Scientist: The target is the molybdenum cofactor carrier, with this sequence: MAKASPLRLLLIVTGSTLRAEEMDRPLGYYLKQRIEGILSASADQAGSKLGHDLSDYQVRVIADFRWIHDEFLQSLPTISLGGPGVNALAHRWLEEVPISLAFNDRYFIQMDPDLNEPRVSIWGMDNPTTQIAVSIFLDRFLPPFLERCTLVPATSFDLDDEGEGEAETDPDEAEDD

The starting minibinder is: DLSEEEIREREIMLQAVMRFLKKLLKQAKKSGNKKFAKKILKLMKKIAKVLETGEGFEEAMQEFFKVVKEA

Structure prediction before any mutation:
Amino acid sequence: MAKASPLRLLLIVTGSTLRAEEMDRPLGYYLKQRIEGILSASADQAGSKLGHDLSDYQVRVIADFRWIHDEFLQSLPTISLGGPGVNALAHRWLEEVPISLAFNDRYFIQMDPDLNEPRVSIWGMDNPTTQIAVSIFLDRFLPPFLERCTLVPATSFDLDDEGEGEAETDPDEAEDD
Amino acid sequence: DLSEEEIREREIMLQAVMRFLKKLLKQAKKSGNKKFAKKILKLMKKIAKVLETGEGFEEAMQEFFKVVKEA
């Protein structure tokens, strides 16, 4: 193909601490696999507008520091996993005062009830409660979240574009105190 | 026993929660919801004690989730 293919990205963002890499990143890949299964099932419903609009989506698991330093990634539909102690994105979004959809006393799912932005932050006080929150999100909130994602314009760029964020933010350059 | 890294992660989390609660307290006072404002202030004092002593993290976070649910 001489021309870049349209691409729709759904981001799953996890923290970069040792504990986040051990606990939240595997949960991120689990969530990715579950969403990919739903996208595949939606594509099997040929002829539906929802299935067609979702067929271009790819799910990527990325580190919070990539999201924080990349304005393009910040414009994409995003699911944040892990609490503000380990995930800079969760930390940022907690300080913004939009509504939470918390369902019990040990975890919550932070998402705009109007879905003006396709953004959600999911965490609990520990990993088992975060897993429960992910399960609830998959069951109850993912369908409207994916429906909202169909309203995001597809992006034309090269298939290797995911590396550009690292070129803009060199970890060595971040030490310019 | 918590590692040094786990302690630091809890401190970062509680500091973020404290900043959120300060904003929520301001909103509760502006709206005249004195009962909710008092609940928020009590929770902020509990979190400050957890930051000082290192004890009571789970209880404080449970109360935080309940406060967020009520907001």

All structures here are computed, and each change in binding reflects how a prediction model rates the variant's interface, not a measurement.

What does Met13→Leu, in the binder's helix 1, do?

Colleague: It scores level with the starting design, which remains the reference, our best so far. Leucine rests against the target's Pro84 and Trp123 just as methionine does, so either hydrophobic side chain seems to suit this patch.

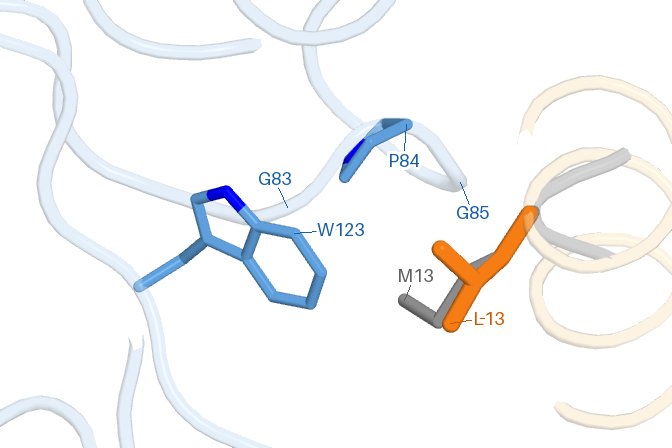
Met13→Leu, with the old side chain gray, the new one orange and target residues, including Pro84 and Trp123, blue. These views use one predicted model apiece and draw its polar contacts as dashes; only those that persist from model to model count as bonds in the text.

Scientist: How about Phe20→Lys in helix 1 with Lys69→Arg in helix 3?

Colleague: That candidate is a better predicted binder and becomes the reference. Lys20 keeps phenylalanine's contact with target Leu94, plausibly through its hydrocarbon stem. Position 69 only grazes target Ala102 and Phe103, and arginine extends that light touch to Asn104 and Asp105. Either mutation could account for the gain.

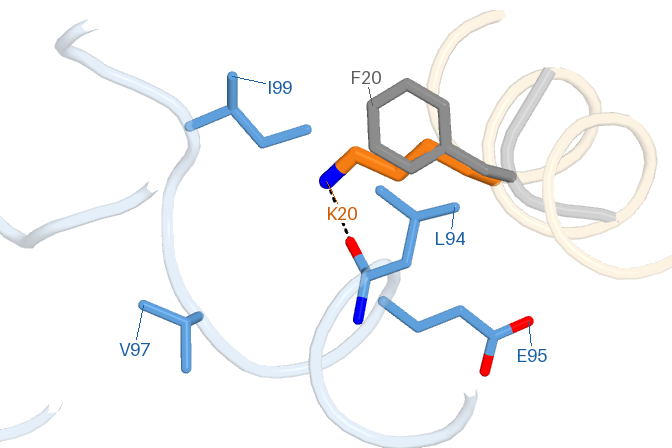
Phe20→Lys beside target Leu94, Glu95 and Val97.

Scientist: From there, what about Glu9→Trp in helix 1 and Phe65→Tyr in helix 3?

Colleague: The pair scores far below the reference. Glu9 normally forms a salt bridge with target Arg19 and lies against Gly85 and Val86, while Phe65 nestles among target Asp105, Arg106, Tyr107, Phe108 and Trp123. With both changed, the binder cannot be placed reliably, and their effects cannot be separated.

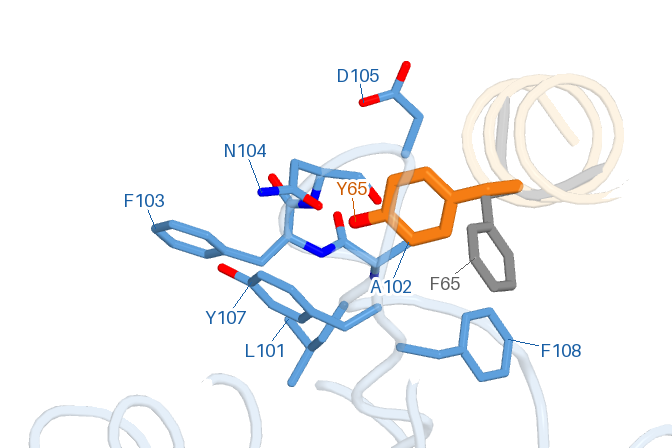
Phe65→Tyr, overlaid on the earlier design's pose, near target Asp105, Tyr107 and Phe108.

Scientist: And Phe65→Tyr with Arg69→Leu, a turn further along helix 3?

Colleague: This is also a much poorer predicted binder, with no dependable docking arrangement. Tyrosine's hydroxyl may fit badly in the partly aromatic site around Phe65, or leucine may remove a useful positive charge near target Asp105. Neither mutation is isolated here.

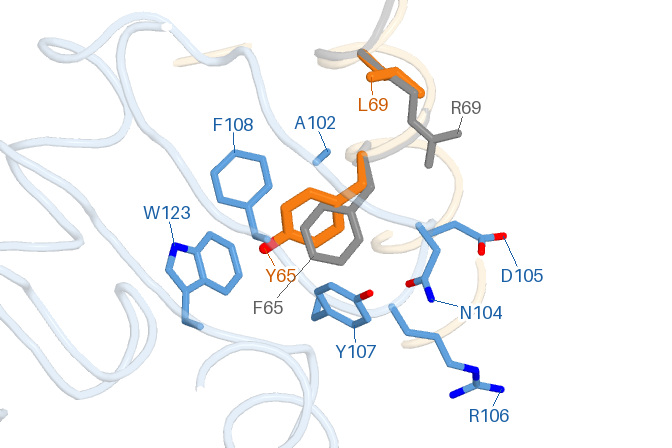
Phe65→Tyr and Arg69→Leu, overlaid on the earlier design's pose, near target Asp105, Phe108 and Trp123.

Scientist: What does Glu9→Leu do alone?

Colleague: It falls far below the reference, and the binder's position becomes uncertain. Leucine offers hydrophobic surface but cannot form the salt bridge to target Arg19, which suggests that glutamate's charge matters.

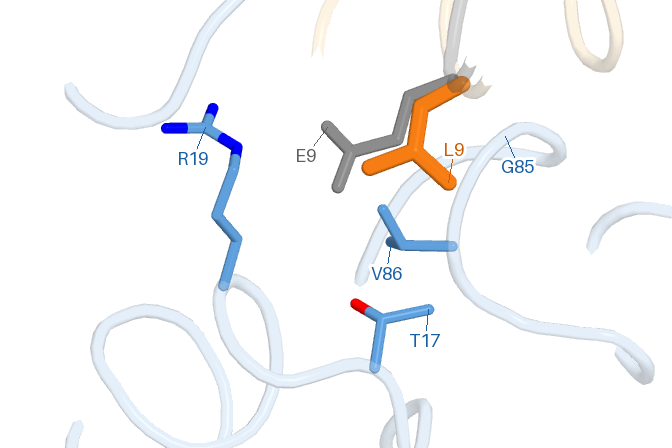
Glu9→Leu, overlaid on the earlier design's pose, with target Thr17, Arg19, Gly85 and Val86.

Scientist: And Glu9→Thr?

Colleague: Again the candidate is a far poorer predicted binder, without a trustworthy pose. Threonine is polar, but short and neutral. Polarity alone apparently cannot replace a carboxylate that reaches target Arg19.

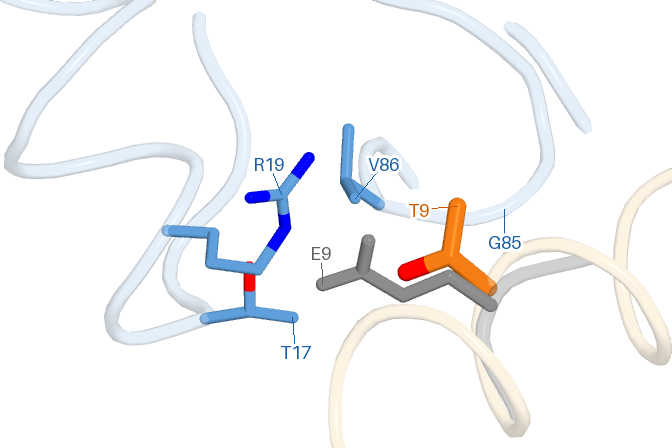
Glu9→Thr, overlaid on the earlier design's pose, with target Thr17, Arg19, Gly85 and Val86.

Scientist: What happens with Glu6→Tyr, a turn earlier in helix 1?

Colleague: It scores far below the reference. Glu6 also lies against target Arg19 and forms a salt bridge with it, and with tyrosine the prediction settles on no clear binding mode. That arginine seems to need both glutamates around it.

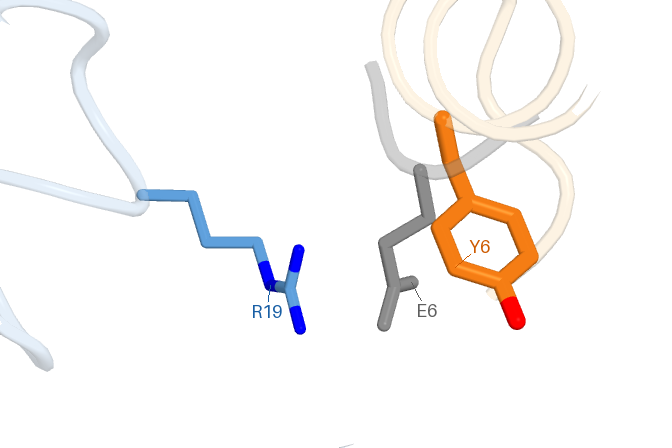
Glu6→Tyr beside target Arg19.

Scientist: How does Met13→Gly with Lys20→Tyr fare?

Colleague: It is a poorer predicted binder. Glycine gives up methionine's packing against target Pro84 and Trp123 and merely brushes Pro84 and Gly85, although binder Phe64 now meets Trp123. Tyr20 touches target Leu94 as lysine does. The cost could come from the lost packing, the lost charge or both.

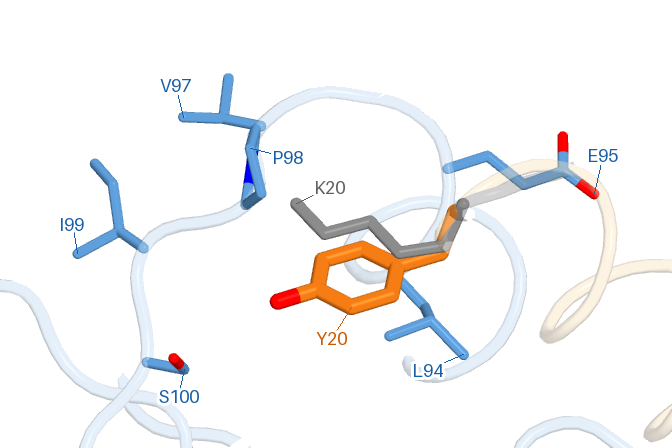
Lys20→Tyr near target Leu94, Glu95 and Val97.

Scientist: What about Lys20→Met with Arg69→Trp?

Colleague: That scores below the reference. Met20 keeps the contact with target Leu94, and Trp69 rests on target Ala102, which arginine only skims, so the contacts don't explain the drop. Both mutations remove a positive charge near acidic target residues, Glu95 and Asp105, which might contribute.

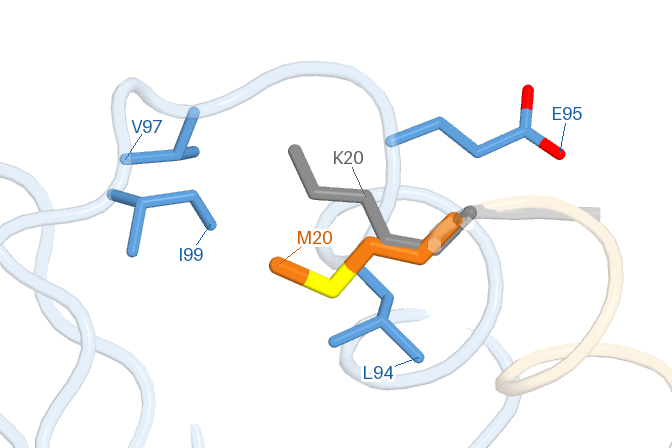
Lys20→Met near target Leu94, Glu95 and Val97.

Scientist: And Met13→Gly by itself?

Colleague: It scores about the same as the reference, which keeps Met13. The packing against target Pro84 and Trp123 again dwindles to a faint touch on Pro84 and Gly85, while binder Arg69 settles onto target Ala102, perhaps compensating. This points to Tyr20, alone or combined with glycine, as the liability in the earlier pair.

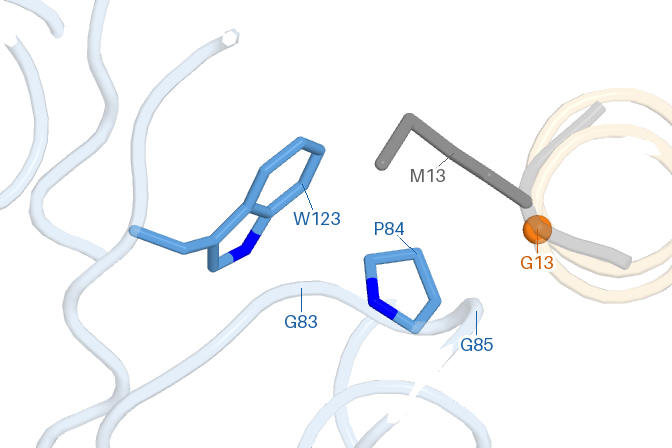
Met13→Gly with target Pro84, Gly85 and Trp123.

Scientist: What does Ala16→Pro do in the middle of helix 1?

Colleague: It makes a much poorer predicted binder, with no reliable placement on the target. Ala16 fits against target His91. Proline lacks the backbone hydrogen that a helix uses for hydrogen bonding, so it probably distorts this contact-bearing helix.

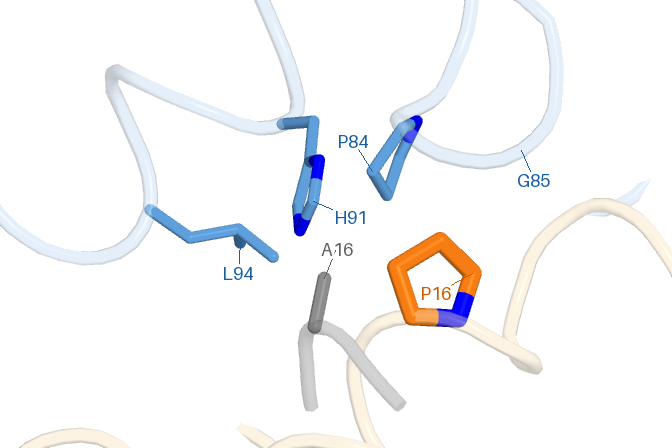
Ala16→Pro, overlaid on the earlier design's pose, near target Pro84, His91 and Leu94.

Scientist: How about the binder's own Arg19→Gln, with Lys23→Asn, both in helix 1?

Colleague: This candidate scores above the reference and replaces it. Binder Arg19 has a hydrogen bond to target His91 and a salt bridge to Glu95, whereas glutamine hardly reaches Glu95. Lys23's hydrogen bond to the Glu95 backbone gives way to one between Asn23 and Glu95, and binder Lys20 gains a backbone hydrogen bond with that same target residue. Shorter side chains may let the helix seat better, though neither mutation can take the credit alone.

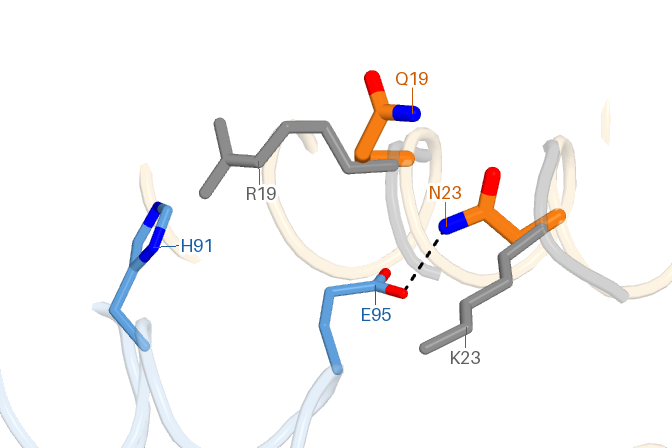
Arg19→Gln and Lys23→Asn with target His91 and Glu95.

Scientist: With those carried forward, what does Gln62→Arg in helix 3 do?

Colleague: It gives a better predicted binder, which becomes the new reference. Both side chains lie against target Asp105, so the contacts show no clear cause. A positive charge beside that aspartate may help, although no salt bridge appears.

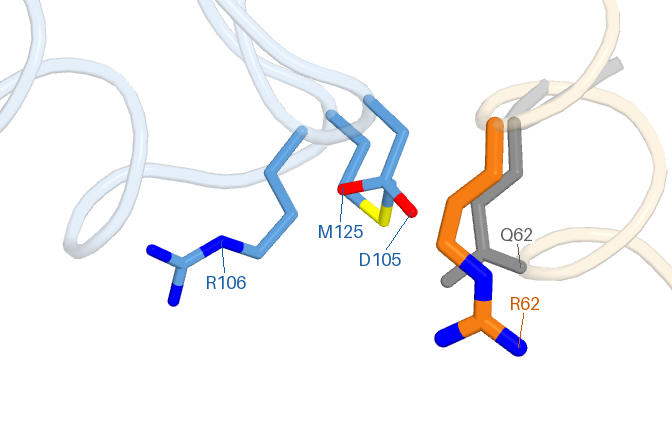
Gln62→Arg near target Asp105, Arg106 and Met125.

Scientist: And Arg10→Glu with Ile12→Tyr, in helix 1?

Colleague: Together they score far below the reference. Position 10 makes no lasting target contact with either residue. Tyr12 keeps isoleucine's contact with target Gly85 and adds packing and a backbone hydrogen bond with His91, while binder Glu9 gains a hydrogen bond to target Thr17. However, binder Glu5 and Glu9 lose their packing against target Arg19, and binder Ala16 loses target Pro84. The bulky ring may shift the helix, or the charge reversal may disturb it.

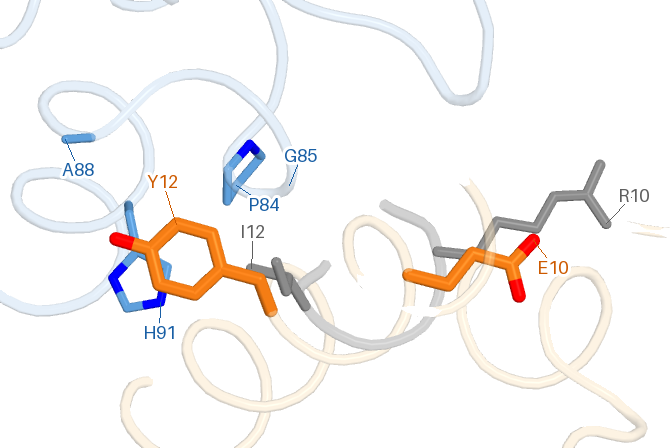
Ile12→Tyr and Arg10→Glu with target Pro84, Gly85 and His91.

Scientist: What does Met13→Gly do on the current reference?

Colleague: Here it is a far poorer predicted binder. Glycine again loses the packing on target Pro84 and Trp123 and only grazes Pro84 and Gly85, while binder Glu9 gains a hydrogen bond to target Thr17. The same mutation is neutral before the changes at 19, 23 and 62, so the newer interface may depend more on methionine. Tolerance in one background need not carry over to another.

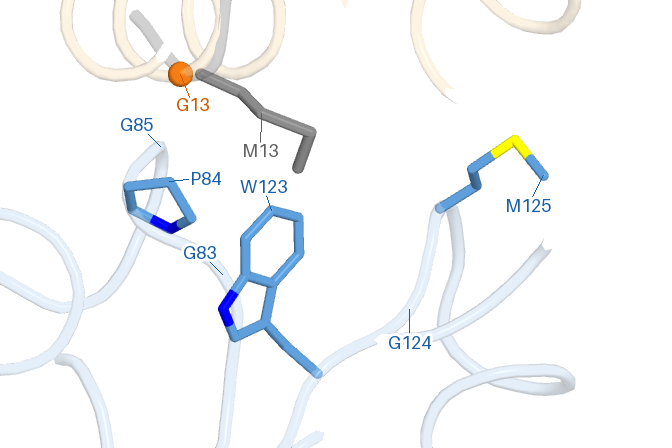
Met13→Gly with target Pro84, Gly85, Trp123 and Met125.

Scientist: Which design is best overall?

Colleague: The one carrying Arg19→Gln, Phe20→Lys, Lys23→Asn, Gln62→Arg and Lys69→Arg. It scores far above the start, and its interface is predicted with moderate confidence.

Its sequence is: DLSEEEIREREIMLQAVMQKLKNLLKQAKKSGNKKFAKKILKLMKKIAKVLETGEGFEEAMREFFKVVREA

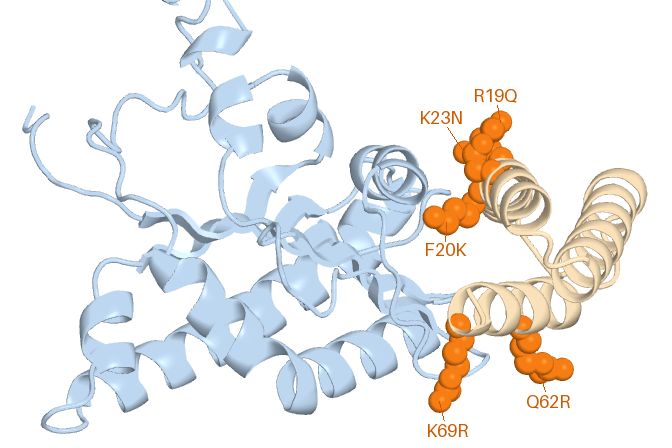
The whole final complex, with the target pale blue, the binder pale orange and side chains that differ from the start as orange spheres.

Scientist: So what does this target want from a binder?

Colleague: On helix 1, the predictions favor glutamates at 6 and 9 to pair with target Arg19, a hydrophobic residue such as methionine at 13 against target Pro84 and Trp123, and a small, helix-friendly alanine at 16. Near target Leu94 and Glu95 they favor polar Gln19, Lys20 and Asn23, though the evidence for these comes only from paired mutations.

On helix 3, they favor keeping Phe65 against target Tyr107, Phe108 and Trp123, with Arg62 beside target Asp105. Arg69, which hydrogen-bonds to the backbone of target Phe103 in the final design, may also help.

They disfavor replacing either glutamate with a neutral residue, putting proline at 16, or cutting position 13 to glycine in the final background. Tyrosine at 12, 20 or 65, methionine at 20, glutamate at 10 and hydrophobic residues at 69 also look best avoided, with less certainty because each comes with a second mutation.